# Fitting a nanobody to the helices of a GAF domain protein

How do you grip a surface made largely of alanine? On this GAF domain-containing protein from a Vulcanimicrobiota bacterium, the site is mostly helical, with small methyl groups interspersed among charged side chains. A binder must bury that shallow nonpolar surface while accommodating the charges around it.

The target: MSNAVMRALAQAVDTEAPREERARAAAAIVRDARSYRWVGIYDVGDEEIVAIGHSGATPPMHERFAVEHGLSGEAVRTRATVVASTGSEAIVPILGAESAIVIGTLDVENDRIDAFTGDDLAFLEECAAVLRPLYD

The starting nanobody, 113 residues long: DVQLVESGGGLVQPGGSLRLSCAASESIFSSELMAWYRQGPGEQRELVAVIFSNGMKLYADSVKGRFTISRDNAKNMVYLLMSNLRPEDTAVYYCNRFFQEPWGQGTQVTVSS

Predicted complex (target, then binder):
């Protein structure tokens, strides 16, 4: 199952389609694979973080926000996965291939407190690595 | 509760074509993606093609260029048009959302001279 998910994800980011469509497809694969409530994929720029695409019932709360804002800002500063204190949201940084610079985030929400196991975080970090070509 | 019905399989010669159909319940069809899978004798079920609600399509390397996935949102139907069939395409074919219960009965495709 995990190998099939990663292959589908790699194909989605590498296909001939607009970047936003590729991001929505990738978010849908991640969300559907583990039945997460909501998945979003973001660009991290010098000053702002901007949503590329999502999967889930609602749009992102903020489509564009300051790079230092909230949990996303913490993930950028630390270059590491951040889980909300409730355990209901995880922000996974996407790193540049040749640098440790955060170029994007994979944002995941669930419906319950303490929703992310170590296995979930390992899975999401693998997904984040596979997503890198979306930023080429 | 019948949630997935695959049909259109059969016996076909190498080089032949078949069109598979999948009738899905509204709850399954409303997923962000639908996919076709296949399972040969004694093998694990493998992904063949994916179609997303936005119309984007993905294919396994073994079928790329020969198979086409499509969907009809008005009828909650998913299709797999298979062309230039080879003996290694012999399998039971299933449709579903991404690797989740429940599964349908599948439809047998046999490619044999």
């Amino acid at each position: 199952m995990s190998n099939a998910v990663m292959r589908a994800l790699a194909q989605a980011v590498d296909t001939e389609a607009p970047r936003e469509e590729r991001a929505r497809a990738a978010a849908a694969i991640v969300r559907d694979a583990r039945s997460y409530r909501w998945v979003g994929i973001y660009d991290v720029g010098d000053e702002e973080i901007v949503a590329i695409g999502h999967s889930g019932a609602t749009p992102p709360m903020h489509e564009r926000f300051a790079v230092e804002h909230g949990l996303s800002g913490e993930a950028v500063r630390t270059r590491a996965t951040v889980v909300a204190s409730t355990g209901s949201e995880a922000i996974v940084p996407i790193l540049g291939a040749e640098s440790a610079i955060v170029i994007g985030t994979l944002d995941v929400e669930n419906d319950r407190i303490d929703a992310f196991t170590g296995d979930d975080l390992a899975f999401l970090e693998e997904c984040a690595a596979v997503l890198r070509p979306l930023y080429d | 509760d019948v949630q997935l019905v695959e049909s259109g399989g059969g016996l076909v010669q190498p080089g032949g074509s078949l069109r598979l159909s999948c009738a899905a319940s509204e709850s399954i069809f409303s997923s962000e993606l639908m996919a076709w899978y296949r399972q040969g004798p004694g093998e694990q079920r493998e992904l063949v093609a994916v179609i997303f609600s936005n119309g984007m399509k993905l294919y396994a390397d073994s079928v790329k260029g020969r198979f086409t996935i499509s969907r009809d949102n008005a009828k909650n139907m998913v299709y797999l048009l298979m062309s230039n069939l080879r003996p290694e395409d012999t399998a039971v074919y299933y449709c579903n959302r991404f690797f989740q219960e429940p599964w349908g009965q599948g439809t047998q495709v046999t490619v044999s001279s």

Residues are numbered sequentially along each chain, without an antibody numbering scheme. Structures and outcomes alike come from computation, with nothing measured in a lab. Each variant puts substitutions into the incumbent, the best binder so far, and is compared with it. The starting design has no reliably modelled position on the target.

## The three binding loops

Is binding impaired by M56F and L58I in CDR2? Prediction: no, it's about the same. Both positions stay hydrophobic, and the binder still finds no convincing pose. The starting design remains the incumbent.

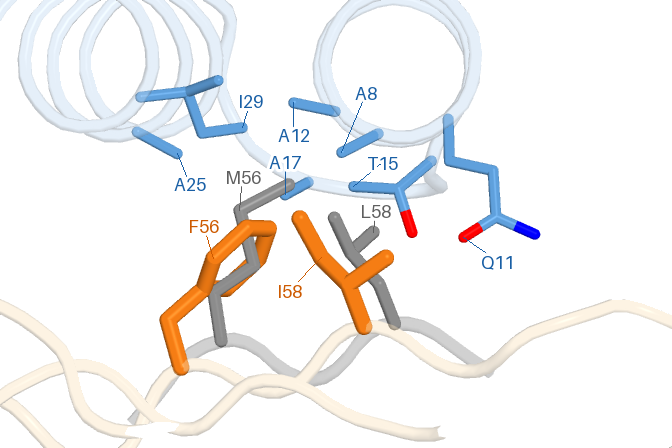
M56F and L58I near target A12, T15 and A25, with old side chains gray, new ones orange and target residues blue. Here and below, any dashes link polar atoms that lie close in one sampled model; the text counts only contacts that most of the models share.

Any binding penalty from E32L in CDR1 with F99V in CDR3? Prediction: yes, a penalty. The pair removes a charge and an aromatic ring, but neither design docks reliably, so contacts cannot explain the drop.

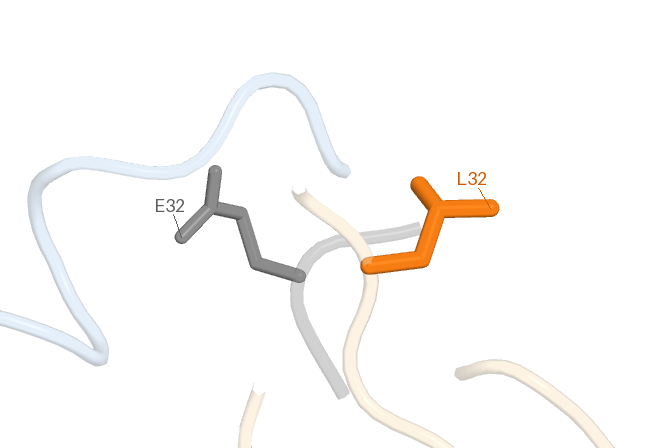
E32L, with the old binder laid onto the new pose and no target residue close enough to draw.

Say we engineer N54Y, M56F and Q100K into the binder. Gain, loss, or no real change? Prediction: gain. A defined pose emerges. In CDR2, Y54 lies against target R24, while F56 covers target T15, A17 and A25. In CDR3, K100 makes a salt bridge to target D32 and hydrogen bonds to its backbone and to target S35.

Rings suit flat, methyl-rich patches, and lysine complements aspartate, though no substitution can take individual credit. This variant becomes the incumbent.

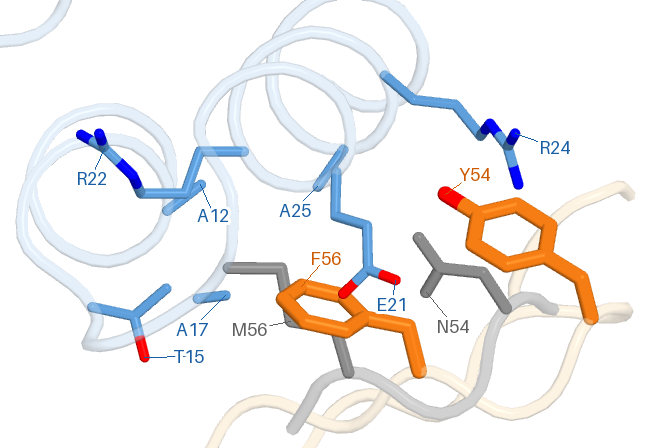
M56F and N54Y beside target T15, A17, R24 and A25.

## Around target A28, I29 and D32

Do L33Y, F99N and K100R disrupt association with the target? Prediction: yes, severely. The defined pose disappears. In the incumbent, CDR1's L33 rests on target A28 and I29, F99 covers target M1, A4 and V5, and K100 pairs with target D32. Tyrosine adds bulk, asparagine sheds nonpolar surface and arginine reshapes the charge; any could contribute.

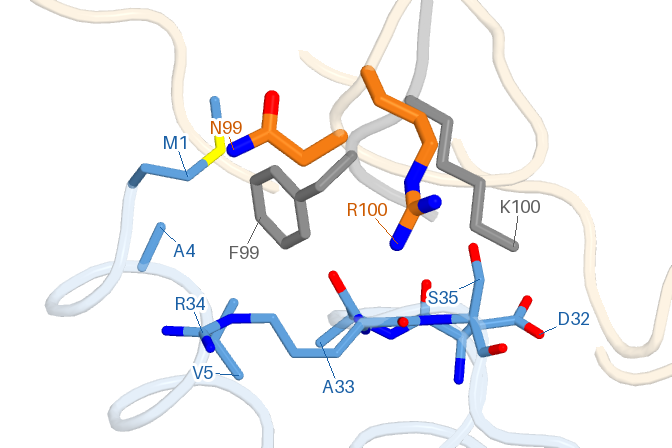
K100R and F99N laid onto the incumbent's pose, near target M1, A4, D32 and S35.

Does F52D in CDR2 make this binder stickier? Prediction: no, about equally sticky. F52 sits on target A25 and A28, whereas aspartate only grazes target R24 and A25. The binder's E32 loses its salt bridge to target R31, but F56 picks up target A12 and L58 picks up target Q11, perhaps compensating. The incumbent keeps F52.

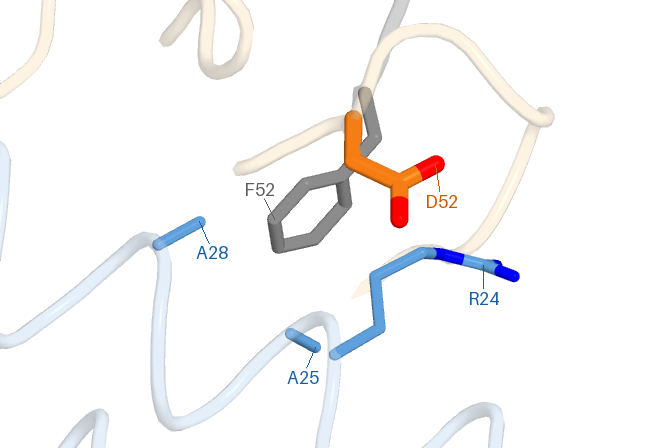
F52D beside target R24, A25 and A28.

Does the L33Y, F56L and F98Y variant hold on more tightly? Prediction: seemingly not; its grip loosens sharply. No reliable pose survives. F56 gives up the ring that covers target T15, A17 and A25. Meanwhile, hydroxyl groups arrive at binder positions 33 and 98, which both contact target I29, and burying them may be costly. L33Y features in both tyrosine-33 losses, but never alone.

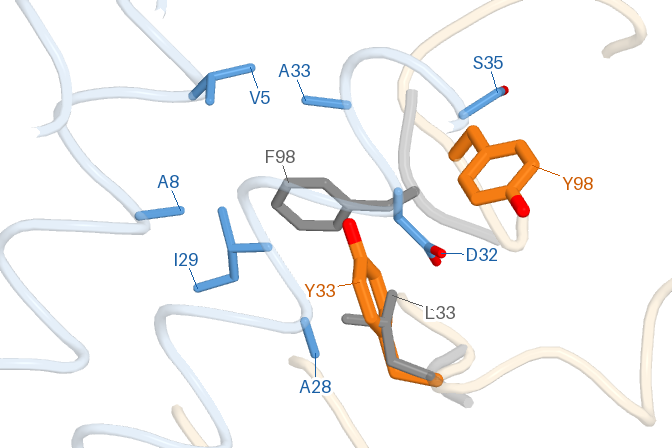
F98Y and L33Y laid onto the incumbent's pose, near target A8, A28, I29 and D32.

Is binding impaired by E32N, Y54N and L58I? Prediction: yes, badly. The model no longer places the binder with confidence. E32 normally pairs with target R31 and hydrogen bonds to target S55, and asparagine cannot supply its charge. Y54N withdraws the ring from target R24, while L58I reshapes a contact with target A12 and T15. Their effects cannot be separated here.

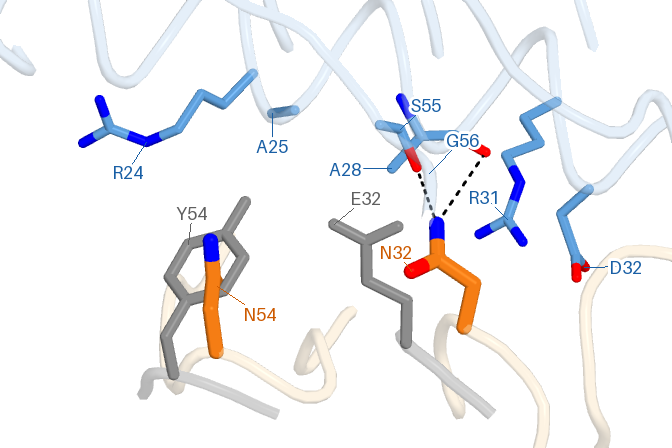
E32N and Y54N near target R24, R31 and S55.

Any binding penalty from E32Y, L33F and L58P? Prediction: yes, a heavy one. Docking becomes uncertain. Two rings replace the glutamate and leucine beside target A28, removing the charge partner for target R31 and possibly crowding the helix. Proline may also distort CDR2 where L58 meets target A12 and T15.

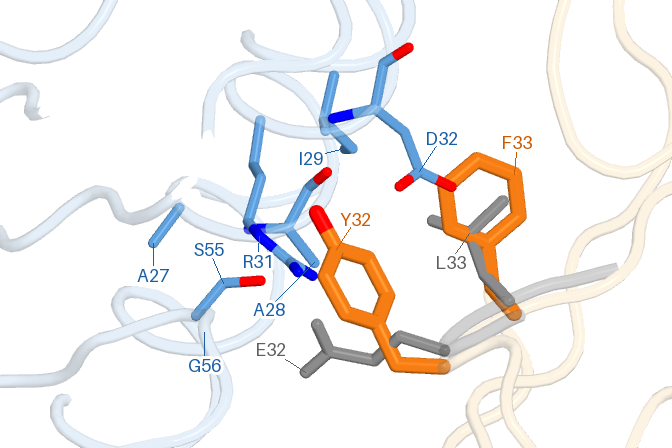
E32Y and L33F laid onto the incumbent's pose, near target A28, I29 and R31.

Suppose we introduce F52G alone. Gain, loss, or no real change? Prediction: a large loss. The contacts with target A25 and A28 go, along with any dependable pose. Since aspartate is tolerated here, the missing ring is an incomplete explanation. Glycine may leave too large a gap or make CDR2 too flexible.

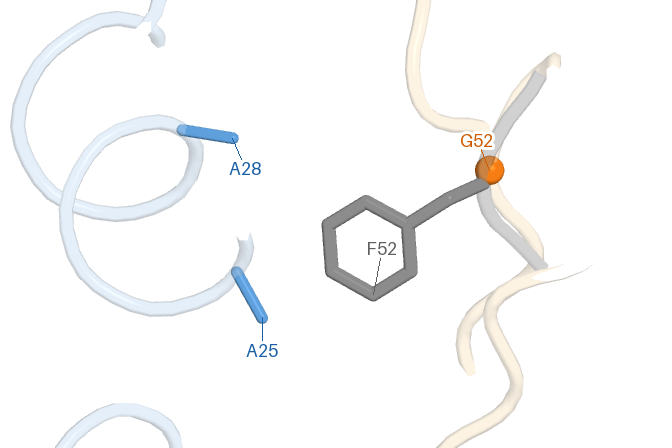
F52G laid onto the incumbent's pose, opposite target A25 and A28.

Do L33I, F52D and F98D disrupt association? Prediction: yes, drastically. The complex has no settled arrangement. F52D is tolerated alone, which points toward its companions or the combination. F98D puts a negative charge where the ring touches target A8, I29 and D32, inviting repulsion from that aspartate. L33I shifts a branch point beside target A28 and I29.

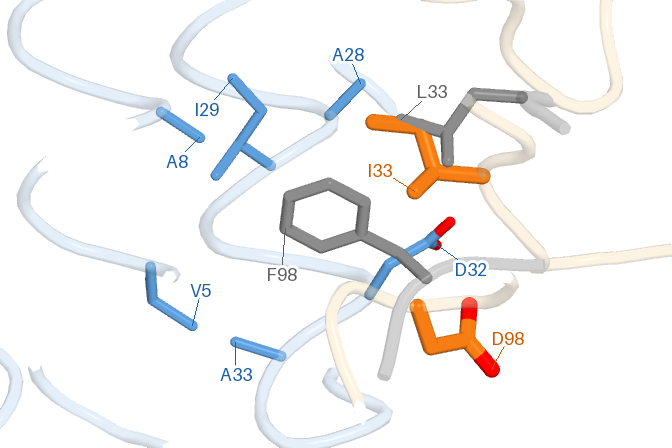
L33I and F98D near target A8, A28, I29 and D32.

## The N-terminal helix and the R24 edge

Do L58I and F98I make the binder stickier? Prediction: yes, stickier. L58 touches target A12 and T15, while I58 contacts target Q11 and A12. Position 98 moves from target A8, I29 and D32 to target V5 and A33, and its backbone now hydrogen bonds to target D32. A smaller hydrophobe may let CDR3 settle more snugly, though the gain belongs to the pair. Both substitutions enter the incumbent.

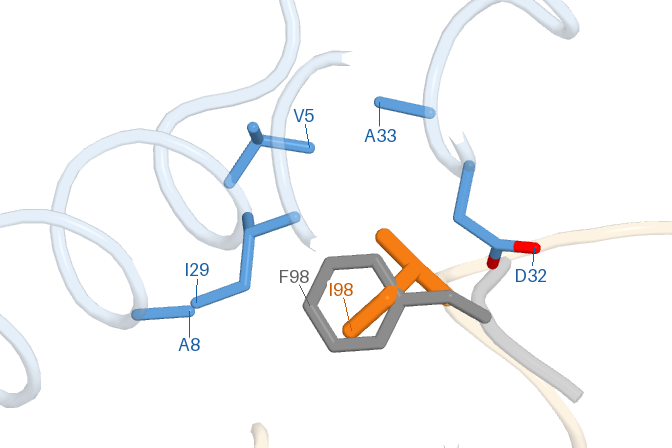
F98I among target V5, A8, I29, D32 and A33.

Does the Y54D and I98R variant hold on more tightly? Prediction: seemingly not; it is far weaker. Opposite charges look appealing near target R24 and D32, yet no credible pose results. Aspartate gives up the ring against R24, and arginine brings a long, charged group to nonpolar target V5 and A33. Lost packing may outweigh any attraction.

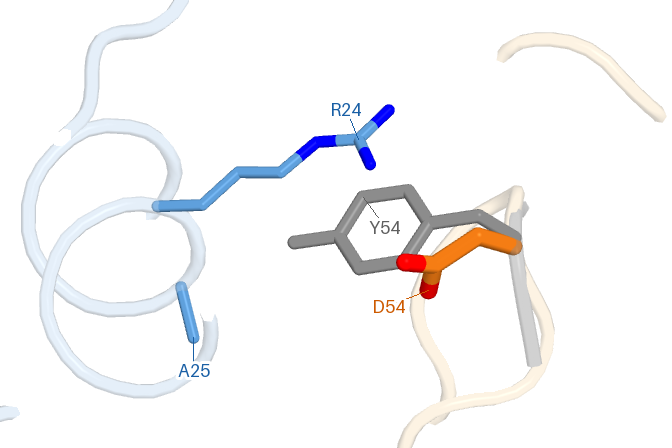
Y54D laid onto the incumbent's pose, near target R24 and A25.

Is binding impaired by Y59Q and F99N? Prediction: no, it's preserved. Position 59 in CDR2 only brushes target Q11 with either side chain. N99 retains F99's contact with target A4 and adds a hydrogen bond to the backbone of target M1. This hints that L33Y or K100R drives the earlier loss involving F99N, although the background differs. The incumbent stands.

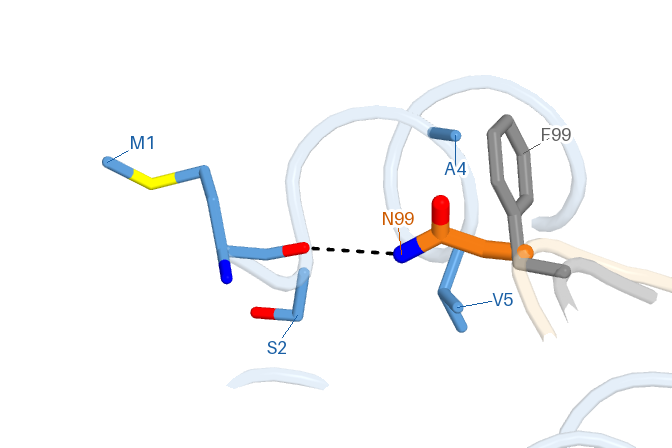
F99N beside target M1, S2, A4 and V5.

Any binding penalty from Y54Q? Prediction: yes, a steep one. This single substitution is enough to lose the defined pose. Glutamine can hydrogen bond, but lacks the broad aromatic face that tyrosine presents to target R24. That face appears important, consistent with the losses that include asparagine or aspartate here.

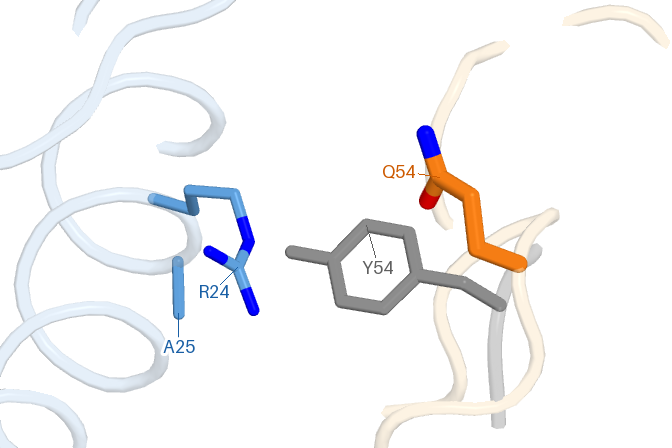
Y54Q beside target R24 and A25.

## Along the helix from E21 to A33

Say we build in E32Y and K57Q. Gain, loss, or no real change? Prediction: a major loss. The binder no longer docks convincingly. K57 in CDR2 has no persistent target contact, so suspicion falls on replacing E32, the partner of target R31 and S55. An indirect effect of K57Q remains possible.

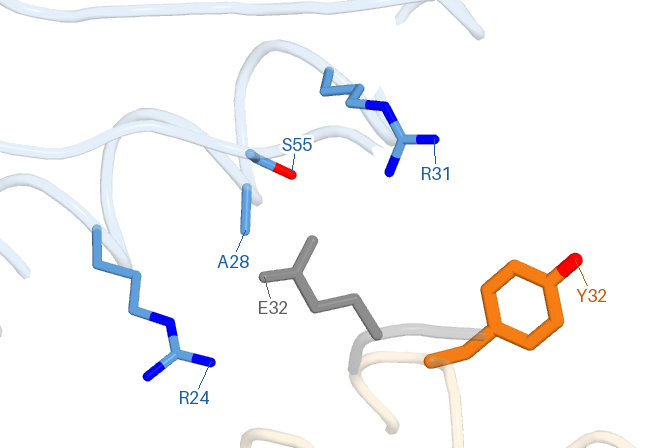
E32Y laid onto the incumbent's pose, near target A28, R31 and S55.

Do L33F, F52I and I98L disrupt association? Prediction: yes, profoundly. All three remain hydrophobic, yet the pose dissolves. In the incumbent, L33 meets target I29 and D32, F52 spans target A25, A28 and I29, and I98 contacts target V5 and A33. Shape seems to matter across this patch, though no single culprit is isolated.

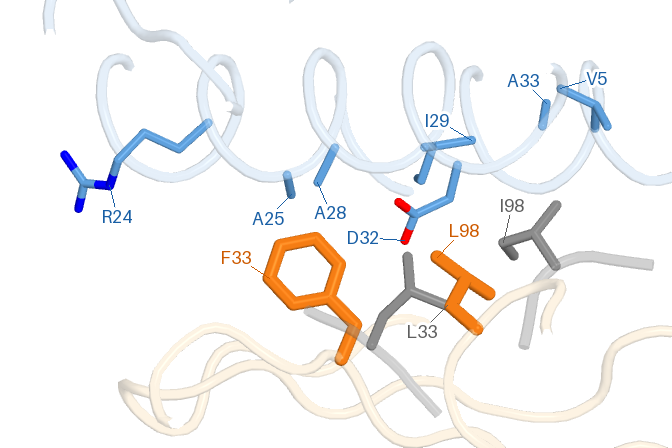
L33F and I98L near target V5, I29, D32 and A33.

Does Y54W make this binder stickier? Prediction: yes, much stickier. Tyrosine contacts only target R24, whereas tryptophan spreads across target R24, A25 and A28 and hydrogen bonds to target E21. F56 also gains contact with target E21, and K100 with target D32. The indole plausibly suits this spot by offering both a wider face and an NH donor. This variant becomes the incumbent.

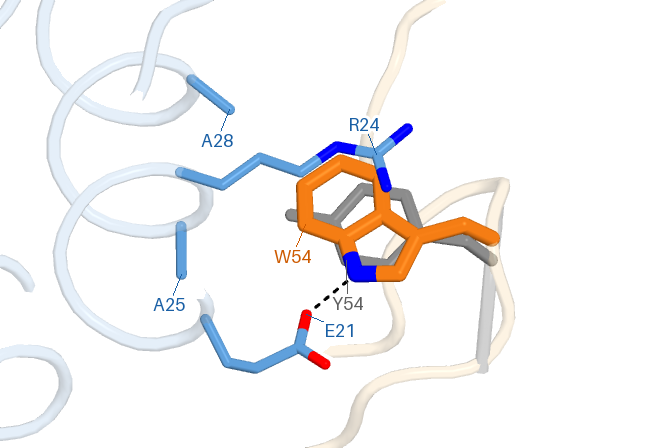
Y54W against target E21, R24, A25 and A28.

## What this target asks of a binder

The best design carries N54W, M56F, L58I, F98I and Q100K. It has a confidently modelled interface and is predicted to bind far better than the start.

Its sequence: DVQLVESGGGLVQPGGSLRLSCAASESIFSSELMAWYRQGPGEQRELVAVIFSWGFKIYADSVKGRFTISRDNAKNMVYLLMSNLRPEDTAVYYCNRIFKEPWGQGTQVTVSS

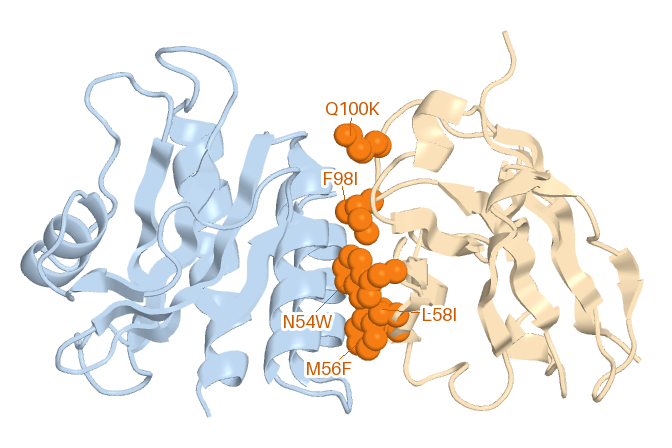
The final complex, with the target pale blue, the binder pale orange and side chains that differ from the start as orange spheres.

The predictions favor a large aromatic at binder position 54, with tryptophan the best tried against target E21, R24, A25 and A28. They also favor a continuous nonpolar surface: F56 over target T15, A17 and A25, I58 at target Q11 and A12, and L33, F52 and I98 around target I29. Framework L47 adds contact with target A8.

Polar partners flank that surface, with the binder's E32 pairing with target R31 and S55, and K100 hydrogen bonding to target S35 and the backbone of D32. Positions 59 and 99 appear more forgiving, and 52 tolerates aspartate in one background.

The clearest things to avoid are glycine at 52 and a polar, nonaromatic replacement at 54. Rings at 33, charges at 98 and replacing E32 also accompany predicted losses, though only in combination with other substitutions.